# Minibinder edits against a tetratricopeptide repeat-containing protein

The target was a tetratricopeptide repeat-containing protein from Thermodesulfobacteriota.

Target sequence: MRYACAALLALWCLAFFCTEDARCETLSEAMNDVLTQVEEHPDDPEAQKRAGMGYLYLAREVGDDPSRDVFGSLADFHLDQAAQLDPDDDETLTMLAETAVLNQDPYKAANVYEILVGRQEDPAEGSYLVPLQSCYQWLMDPWRAVSFYRSQLERMPAWPQLEFLLAVTLLDIDRGEALEIMWKLAGSPDTPPELKETVRAAIREES

Starting binder sequence: MPDRFARLAERPGEEPFRRRLRAADRLMLEYLEFRERAEDDDDAAEAAAELLARIEPHLEFFRDHRSR

Predicted complex (target, then binder):
Amino acid sequence: MRYACAALLALWCLAFFCTEDARCETLSEAMNDVLTQVEEHPDDPEAQKRAGMGYLYLAREVGDDPSRDVFGSLADFHLDQAAQLDPDDDETLTMLAETAVLNQDPYKAANVYEILVGRQEDPAEGSYLVPLQSCYQWLMDPWRAVSFYRSQLERMPAWPQLEFLLAVTLLDIDRGEALEIMWKLAGSPDTPPELKETVRAAIREES
Amino acid sequence: MPDRFARLAERPGEEPFRRRLRAADRLMLEYLEFRERAEDDDDAAEAAAELLARIEPHLEFFRDHRSR
């Protein structure tokens, strides 16, 4: 019986296409294929991106090992190449920022996350704001965060998650302004319900 | 070809950077092969450590080249 039902066929197709990558039986064999593509096509942003992905995966897998810094550095260099070749590929920039975090370089990570946030045109998307805020906290640079958040609100005035991060950052700088923003968010019909609950919790903590 | 010369001035080390990166990648492939055997083969473990050390000068070049 080659085909029992549509669900089994779909699972077979996914396993077949996913196992195309599993044809490489070792990490050495997988990286050999990836790096051969870079050598043959050094100006192909996809080849560079895959090399960076491979090294980033290796850096995450080895943990506390002397090779970790080497893998992290090579990931960074290949992802930099991919980003130069295709600067509009947000997936490349996302991995570049993640690699910078892994390499303990929150300055570079923040620079890249700021580019990604600056390209956002839908205020409901907030996937880059959380890691960016973490970078600012790591840097202990709340004024950089305030400056950047205010610049984005000039571009997109109705961005509740970003307004909340501005308010949180301001708590130790200008508590009056921070609470004013939080109360505005809590009262606005435009604030998503889940964010309103978070904002109300933050207001309670400050009272 | 003034545009080309202006772009060369703005893209330092493009060719040497890639040559060195390719060399580091080749050393890394050798490292991964020896690393797979290193738990059970002291000669493979020594080779892996030597390969990591040979990669480091290329990483120093990349960092210096990019931080300008």

However plausible, all structures and binding outcomes described here were computed, not measured.

## Helices 2 and 3 at the target's nonpolar surface

Trial 1 made the edits D25R, L29A and E33W, and the predicted outcome was a large decline in binding from the starting design, which remained the incumbent. In binder helix 2, D25 had hydrogen-bonded to target Y55 and H78, L29 had rested against target M31, N32 and L35, and E33 had only grazed target S28. The variant could not be placed reliably. Reversing the charge at 25 and shrinking the side chain at 29 were both plausible causes.

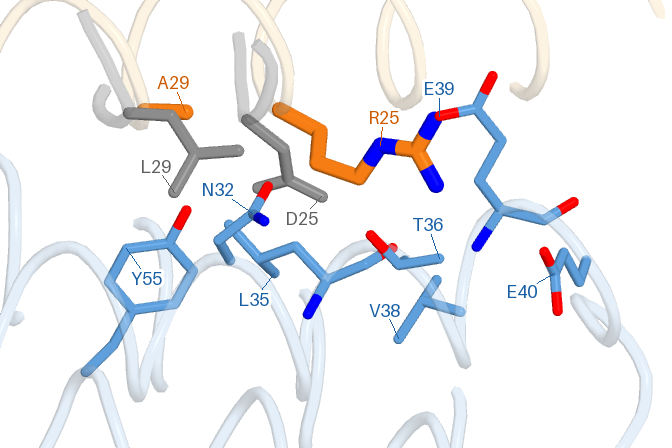
D25R and L29A, with the variant overlaid on the earlier pose near target N32, L35 and Y55, show old side chains in gray, new ones in orange and target residues in blue. Here and below, any dashes link polar atoms that lie close in one sampled model; the text follows the consensus of the predictions, so the two can differ.

When M28L and R63K were tested in trial 2, predicted binding came out behind the incumbent. Binder M28, in helix 2, had reached target Y55, V70, F71 and L74, whereas the shorter, branched leucine lost V70. Binder position 63 made only glancing contact before and after, so the lost reach of methionine seemed the likelier explanation.

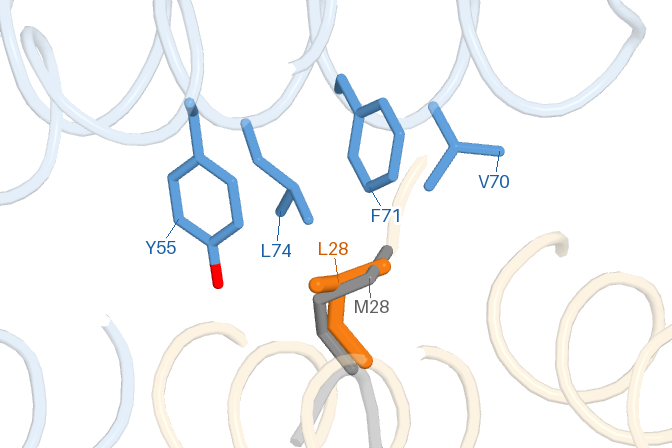
M28L is shown among target Y55, V70, F71 and L74.

The I55Y and E56Q variant of trial 3 was predicted to bind better and became the incumbent. In helix 3, binder I55 had contacted only target V70. Tyrosine kept that contact, extended to target S73 and L74, and hydrogen-bonded to S73, while binder position 56 made no lasting contact in either form. The wider coverage probably outweighed the contacts lost between binder M28 and target F71 and between binder L59 and target V70, although neither edit was tested alone.

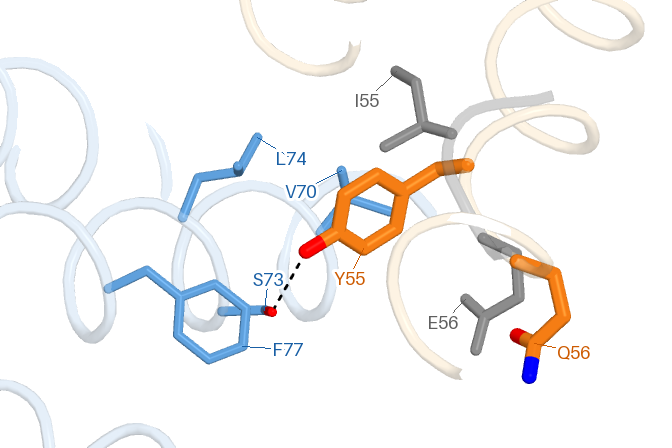
I55Y and E56Q are shown with target V70, S73, L74 and F77.

## Helix 1 and the length of helix 2

Trial 4 compared L8Q, A24I and R35N with the incumbent, and computed binding was far worse. Binder R35 had formed a salt bridge with target D65 and a hydrogen bond with target S67, and the short, neutral asparagine kept neither. In helix 1, Q8 gave up leucine's contact with target Q84. Binder I24 lay more firmly against target L74 than alanine had, but this apparently could not offset the losses.

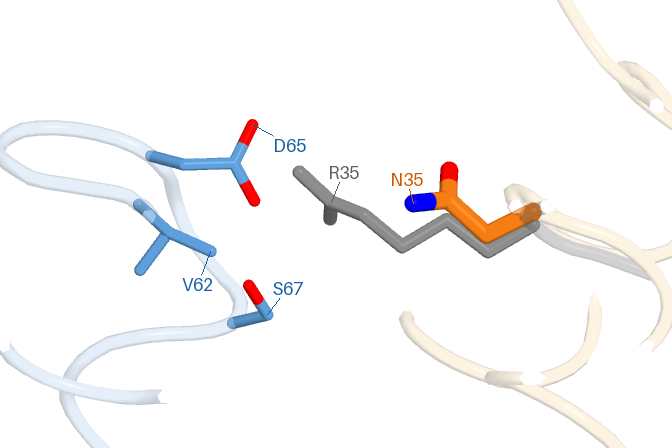
R35N is shown beside target V62, D65 and S67.

For F17E, E36R and Y55R in trial 5, the prediction pointed to a large loss of affinity. Binder F17 had lain against target F77, E36 had hydrogen-bonded to the backbone of target S28, and binder Y55 had covered target V70, S73 and L74. No dependable binding arrangement emerged for the variant. Replacing aromatic rings with charges beside largely nonpolar surface was probably costly, because charged groups resist leaving water.

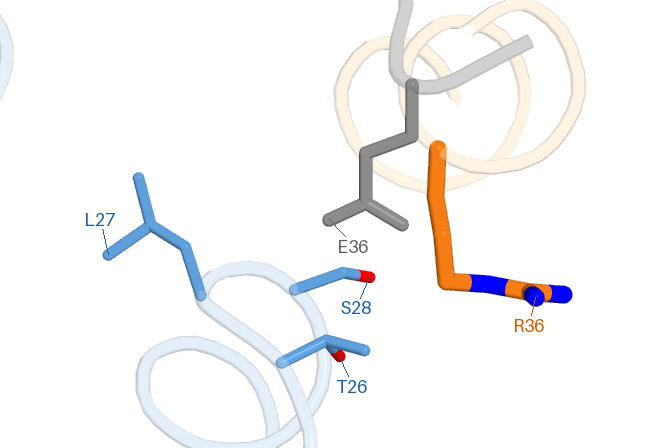
E36R is shown near target T26, L27 and S28.

In trial 6, the binder with D3N and A6N was predicted to underperform the incumbent by a wide margin. Neither helix 1 position held a stable contact with the target before or after. Elsewhere, binder Y55 lost target S73 and binder L59 lost target F77, while binder M28 regained target F71. An indirect effect was possible, but the contacts at the edited sites did not explain the result.

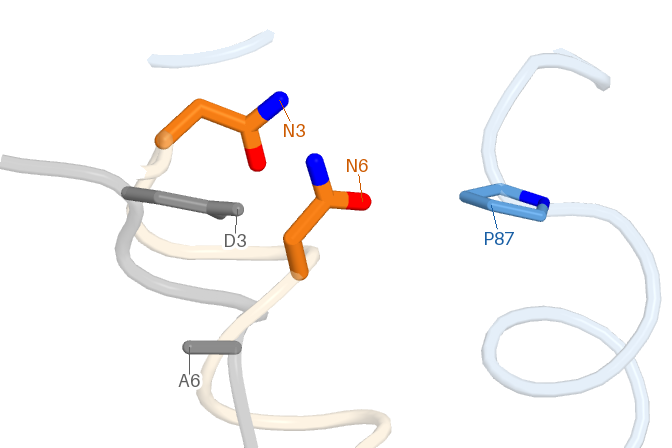
A6N and D3N are shown with target P87.

Trial 7 introduced L29V and L59V, and the modelled outcome was a steep decline in binding. Binder V29 retained target N32 but no longer reached the nonpolar target residues M31 and L35. Binder position 59 switched from target F77 to V70, and binder Y55 lost its hold on target S73. Valine is shorter than leucine and less favorable in helices, and either property could have mattered at either site.

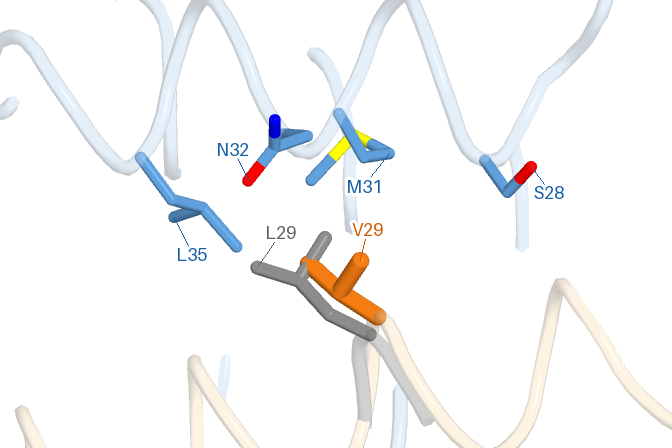
L29V is shown facing target S28, M31, N32 and L35.

Tested together in trial 8, L21E and L29A came out far behind the incumbent in predicted binding. Binder L21 had nestled against target F77 and H78, and L29 against target M31, N32 and L35. The variant's position on the target was uncertain, leaving its new contacts unknown. Like trials 1 and 7, it suggested a need for leucine's bulk at 29, although a charge beside target F77 could also have been responsible.

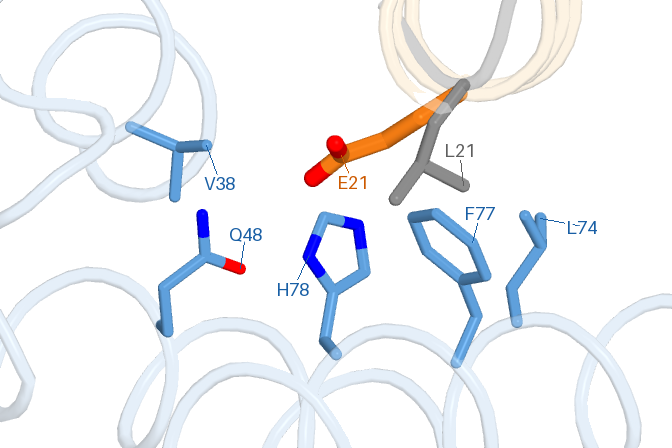
L21E is shown with target V38, Q48, L74, F77 and H78.

## The surfaces around target D65, F77 and H78

The R35K and Y55S variant of trial 9 was expected to bind worse and was dropped. Binder K35 kept the positive charge but only brushed target D65, losing the salt bridge and the hydrogen bond to target S67. Binder S55 scarcely reached target V70 and left S73 and L74 behind. Both arginine's broad hydrogen-bonding head and the bulk at 55 may therefore have mattered.

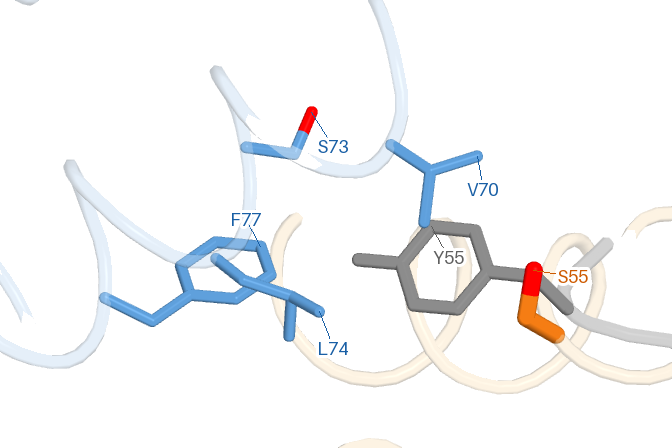
Y55S is shown opposite target V70, S73, L74 and F77.

Trial 10 set E10R, E39A and F62L against the incumbent, and predicted binding was about equivalent, so the edits were not kept. Binder positions 10 and 39 made no persistent target contact in either form. Binder L62 lay against target F77 as phenylalanine had, suggesting that this helix 3 contact did not require an aromatic ring.

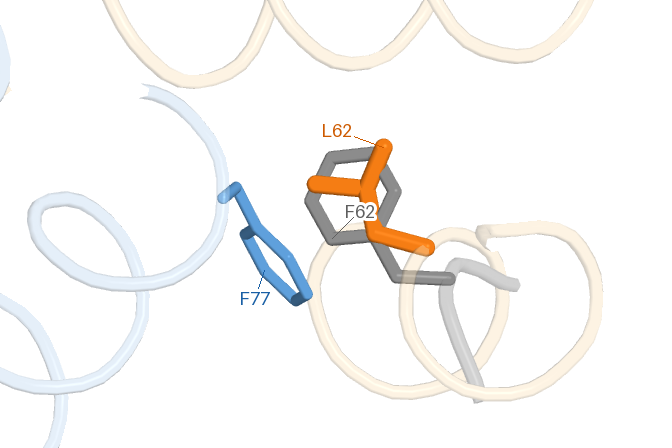
F62L is shown next to target F77.

The prediction for F5N, R35Y and E36L in trial 11 indicated a loss of affinity. Binder N5 abandoned the nonpolar contacts that phenylalanine had made with target L93, L96 and I115. Binder Y35 leaned on target V62 and D65 without arginine's salt bridge or hydrogen bond. Binder L36 traded a hydrogen bond to the backbone of target S28 for contact with target C24 and L27. The new packing seemingly did not repay what was given up.

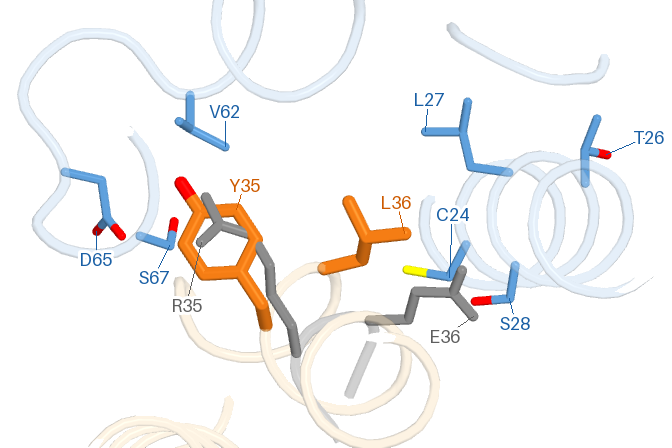
E36L and R35Y are shown with target C24, L27, S28, V62, D65 and S67.

In trial 12, the binder with D25Y and E36S fell far short of the incumbent in computed binding. The edits removed the carboxylates that had hydrogen-bonded to target Y55 and H78, from position 25, and to the backbone of target S28, from position 36. As in trial 1, no trustworthy placement was obtained. Both results were consistent with a site at 25 suited to a small hydrogen-bond acceptor, though neither isolated that edit.

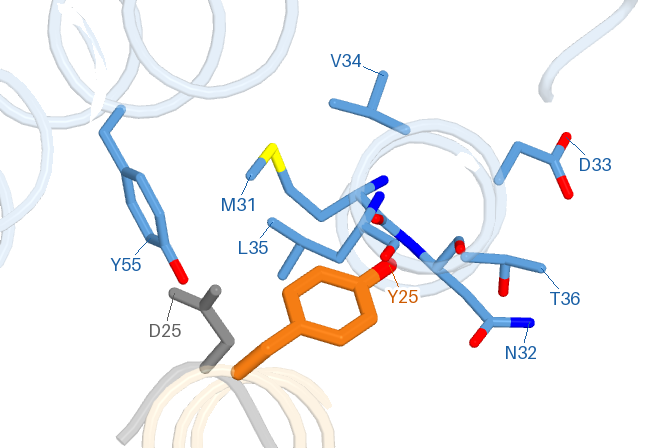
D25Y is shown near target M31, N32, L35 and Y55, with the variant overlaid on the earlier pose.

## Helix 3 and outlying binder positions

Trial 13 made the edits Y55L, F62I and R63N, and the predicted outcome was an improvement in binding that made this variant the incumbent. Binder L55 touched only target V70, I62 kept target F77, and N63 gained a contact with F77 that arginine had lacked. Binder M28 regained target F71 and L59 regained target V70, while binder F17 moved from target F77 to Q81. The helices may have seated better overall, despite losing hydrogen bonds to target S73 and S28. No single edit could be credited.

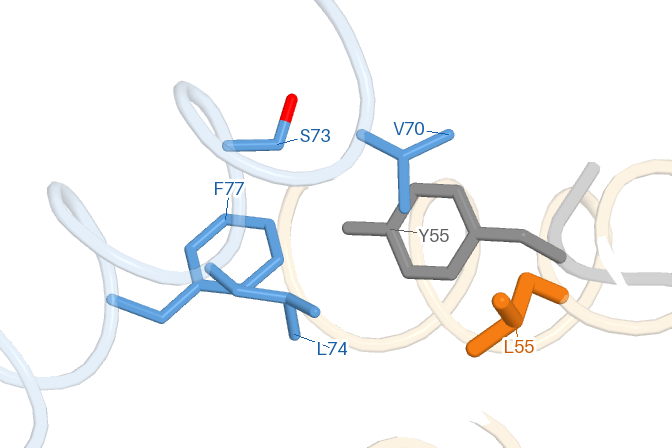
Y55L is shown with target V70, S73, L74 and F77.

When D3N and E30Q were tested in trial 14, predicted binding came out roughly level with the incumbent, which was retained. Neither binder position engaged the target steadily, whether as an acid or an amide. The tolerance of D3N here cast suspicion on A6N in trial 6, although the two trials began from different designs.

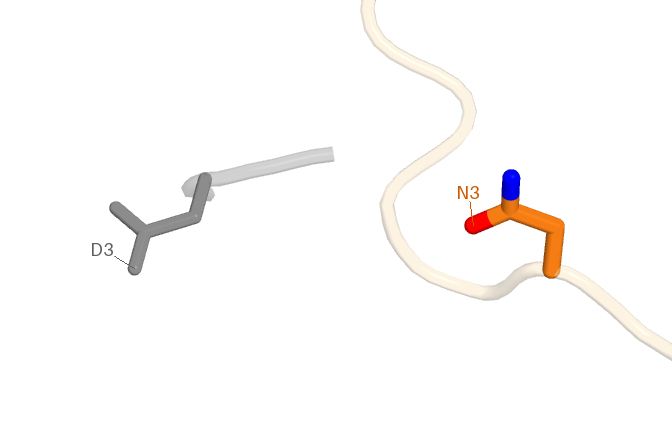
D3N is shown with the old binder overlaid on the new pose and no target residue near enough to draw.

The R4E, A24S and L59V variant of trial 15 was predicted to bind far worse and was discarded. Binder L59 had spanned target V70, L74 and F77, whereas valine reached only F77. Binder position 4 still lacked a stable contact, and S24 skimmed target L74 as alanine had. Reduced packing at 59 was a plausible cause that agreed with trial 7, but the other edits might also have unsettled the binder's helices.

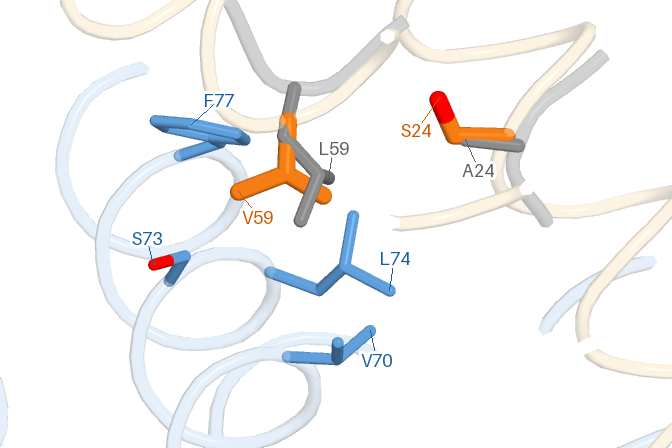
L59V and A24S are shown around target V70, S73, L74 and F77.

## The interface edges near target D43 and P66

Trial 16 compared R18G and I62T with the incumbent, and modelled binding was much worse. Binder R18 had formed a salt bridge with target D43 and hydrogen bonds with target Q81 and the backbone of target P42. Glycine, which also tends to destabilize helices, kept none of these, and the binder shifted on the target. Binder T62 still met target F77, though with a more polar side chain. Loss of the arginine anchor seemed the likelier cause.

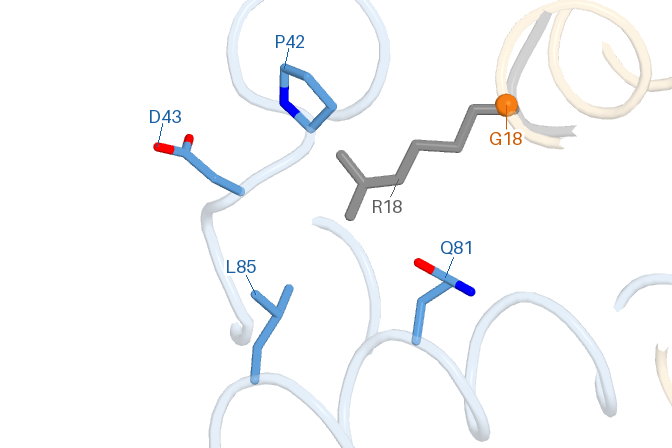
R18G is shown near target P42, D43, Q81 and L85.

For L32Y and R35G in trial 17, the expected result was a large drop in affinity. Binder L32 had fitted among target M31, L58 and F71. The larger tyrosine contacted target S28 and L58 but lost M31 and F71, suggesting a poor fit to that nonpolar patch. Binder G35 removed the links to target D65 and S67, so either edit could have accounted for the drop.

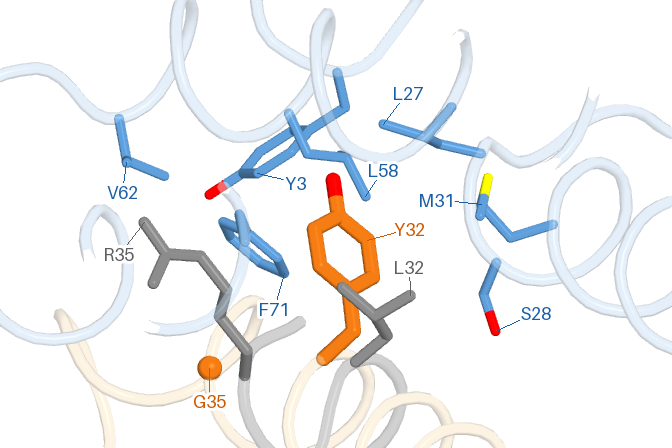
L32Y and R35G are shown with target S28, M31, L58, V62 and F71.

In trial 18, the binder with E36L and L52I was predicted to underperform the incumbent. Binder L36 gained contact with target C24 and E25, but I52 kept only target P66, losing S67 and V70. Nearby, binder Y31 lost target S67, L32 lost target F71, and R35 lost its salt bridge to target D65. Either isoleucine's different branching or the new contacts at 36 may have loosened this end of the interface.

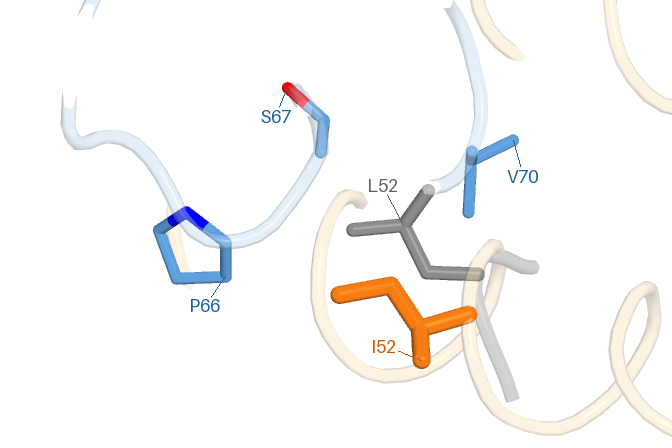
L52I is shown beside target P66, S67 and V70.

## The whole interface

The best design was that of trial 13, which differed from the start by I55L, E56Q, F62I and R63N. It was predicted to bind far better than the starting design, and its interface was modelled with confidence.

Final binder sequence: MPDRFARLAERPGEEPFRRRLRAADRLMLEYLEFRERAEDDDDAAEAAAELLARLQPHLEFINDHRSR

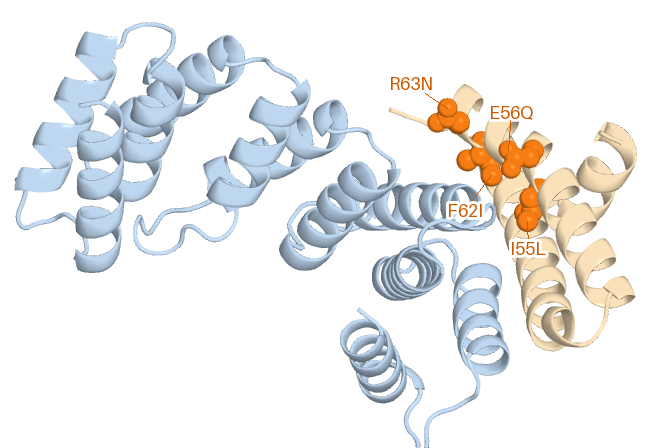
The final complex is shown with the target in pale blue, the binder in pale orange and side chains that differ from the start as orange spheres.

The predictions favored a nonpolar binder face held in place by polar anchors, although every trial combined edits and individual roles remained inferences. On helix 2, the favored face had L21 against target F77 and H78, flexible M28 across target Y55, V70, F71 and L74, and leucines at 29 and 32 around target M31. The anchors were binder R18 at target D43 and Q81, the small acidic D25 at target Y55 and H78, and R35 at target D65 and S67.

Both predicted gains came from binder helix 3, along the target surface from V70 to F77. Favored designs kept leucine at 52 and 59, with a sizeable uncharged residue at 55 and a hydrophobic one at 62; the best combined L55 and I62 with N63. The predictions disfavored variants that replaced the anchors, put charges at binder positions 17, 21 or 55, shortened the leucines at 29 or 59, or altered side-chain shape at 28, 32 or 52. They also argued for caution with polar replacements at 5, 6 and 8 in binder helix 1, even where no direct target contact was apparent.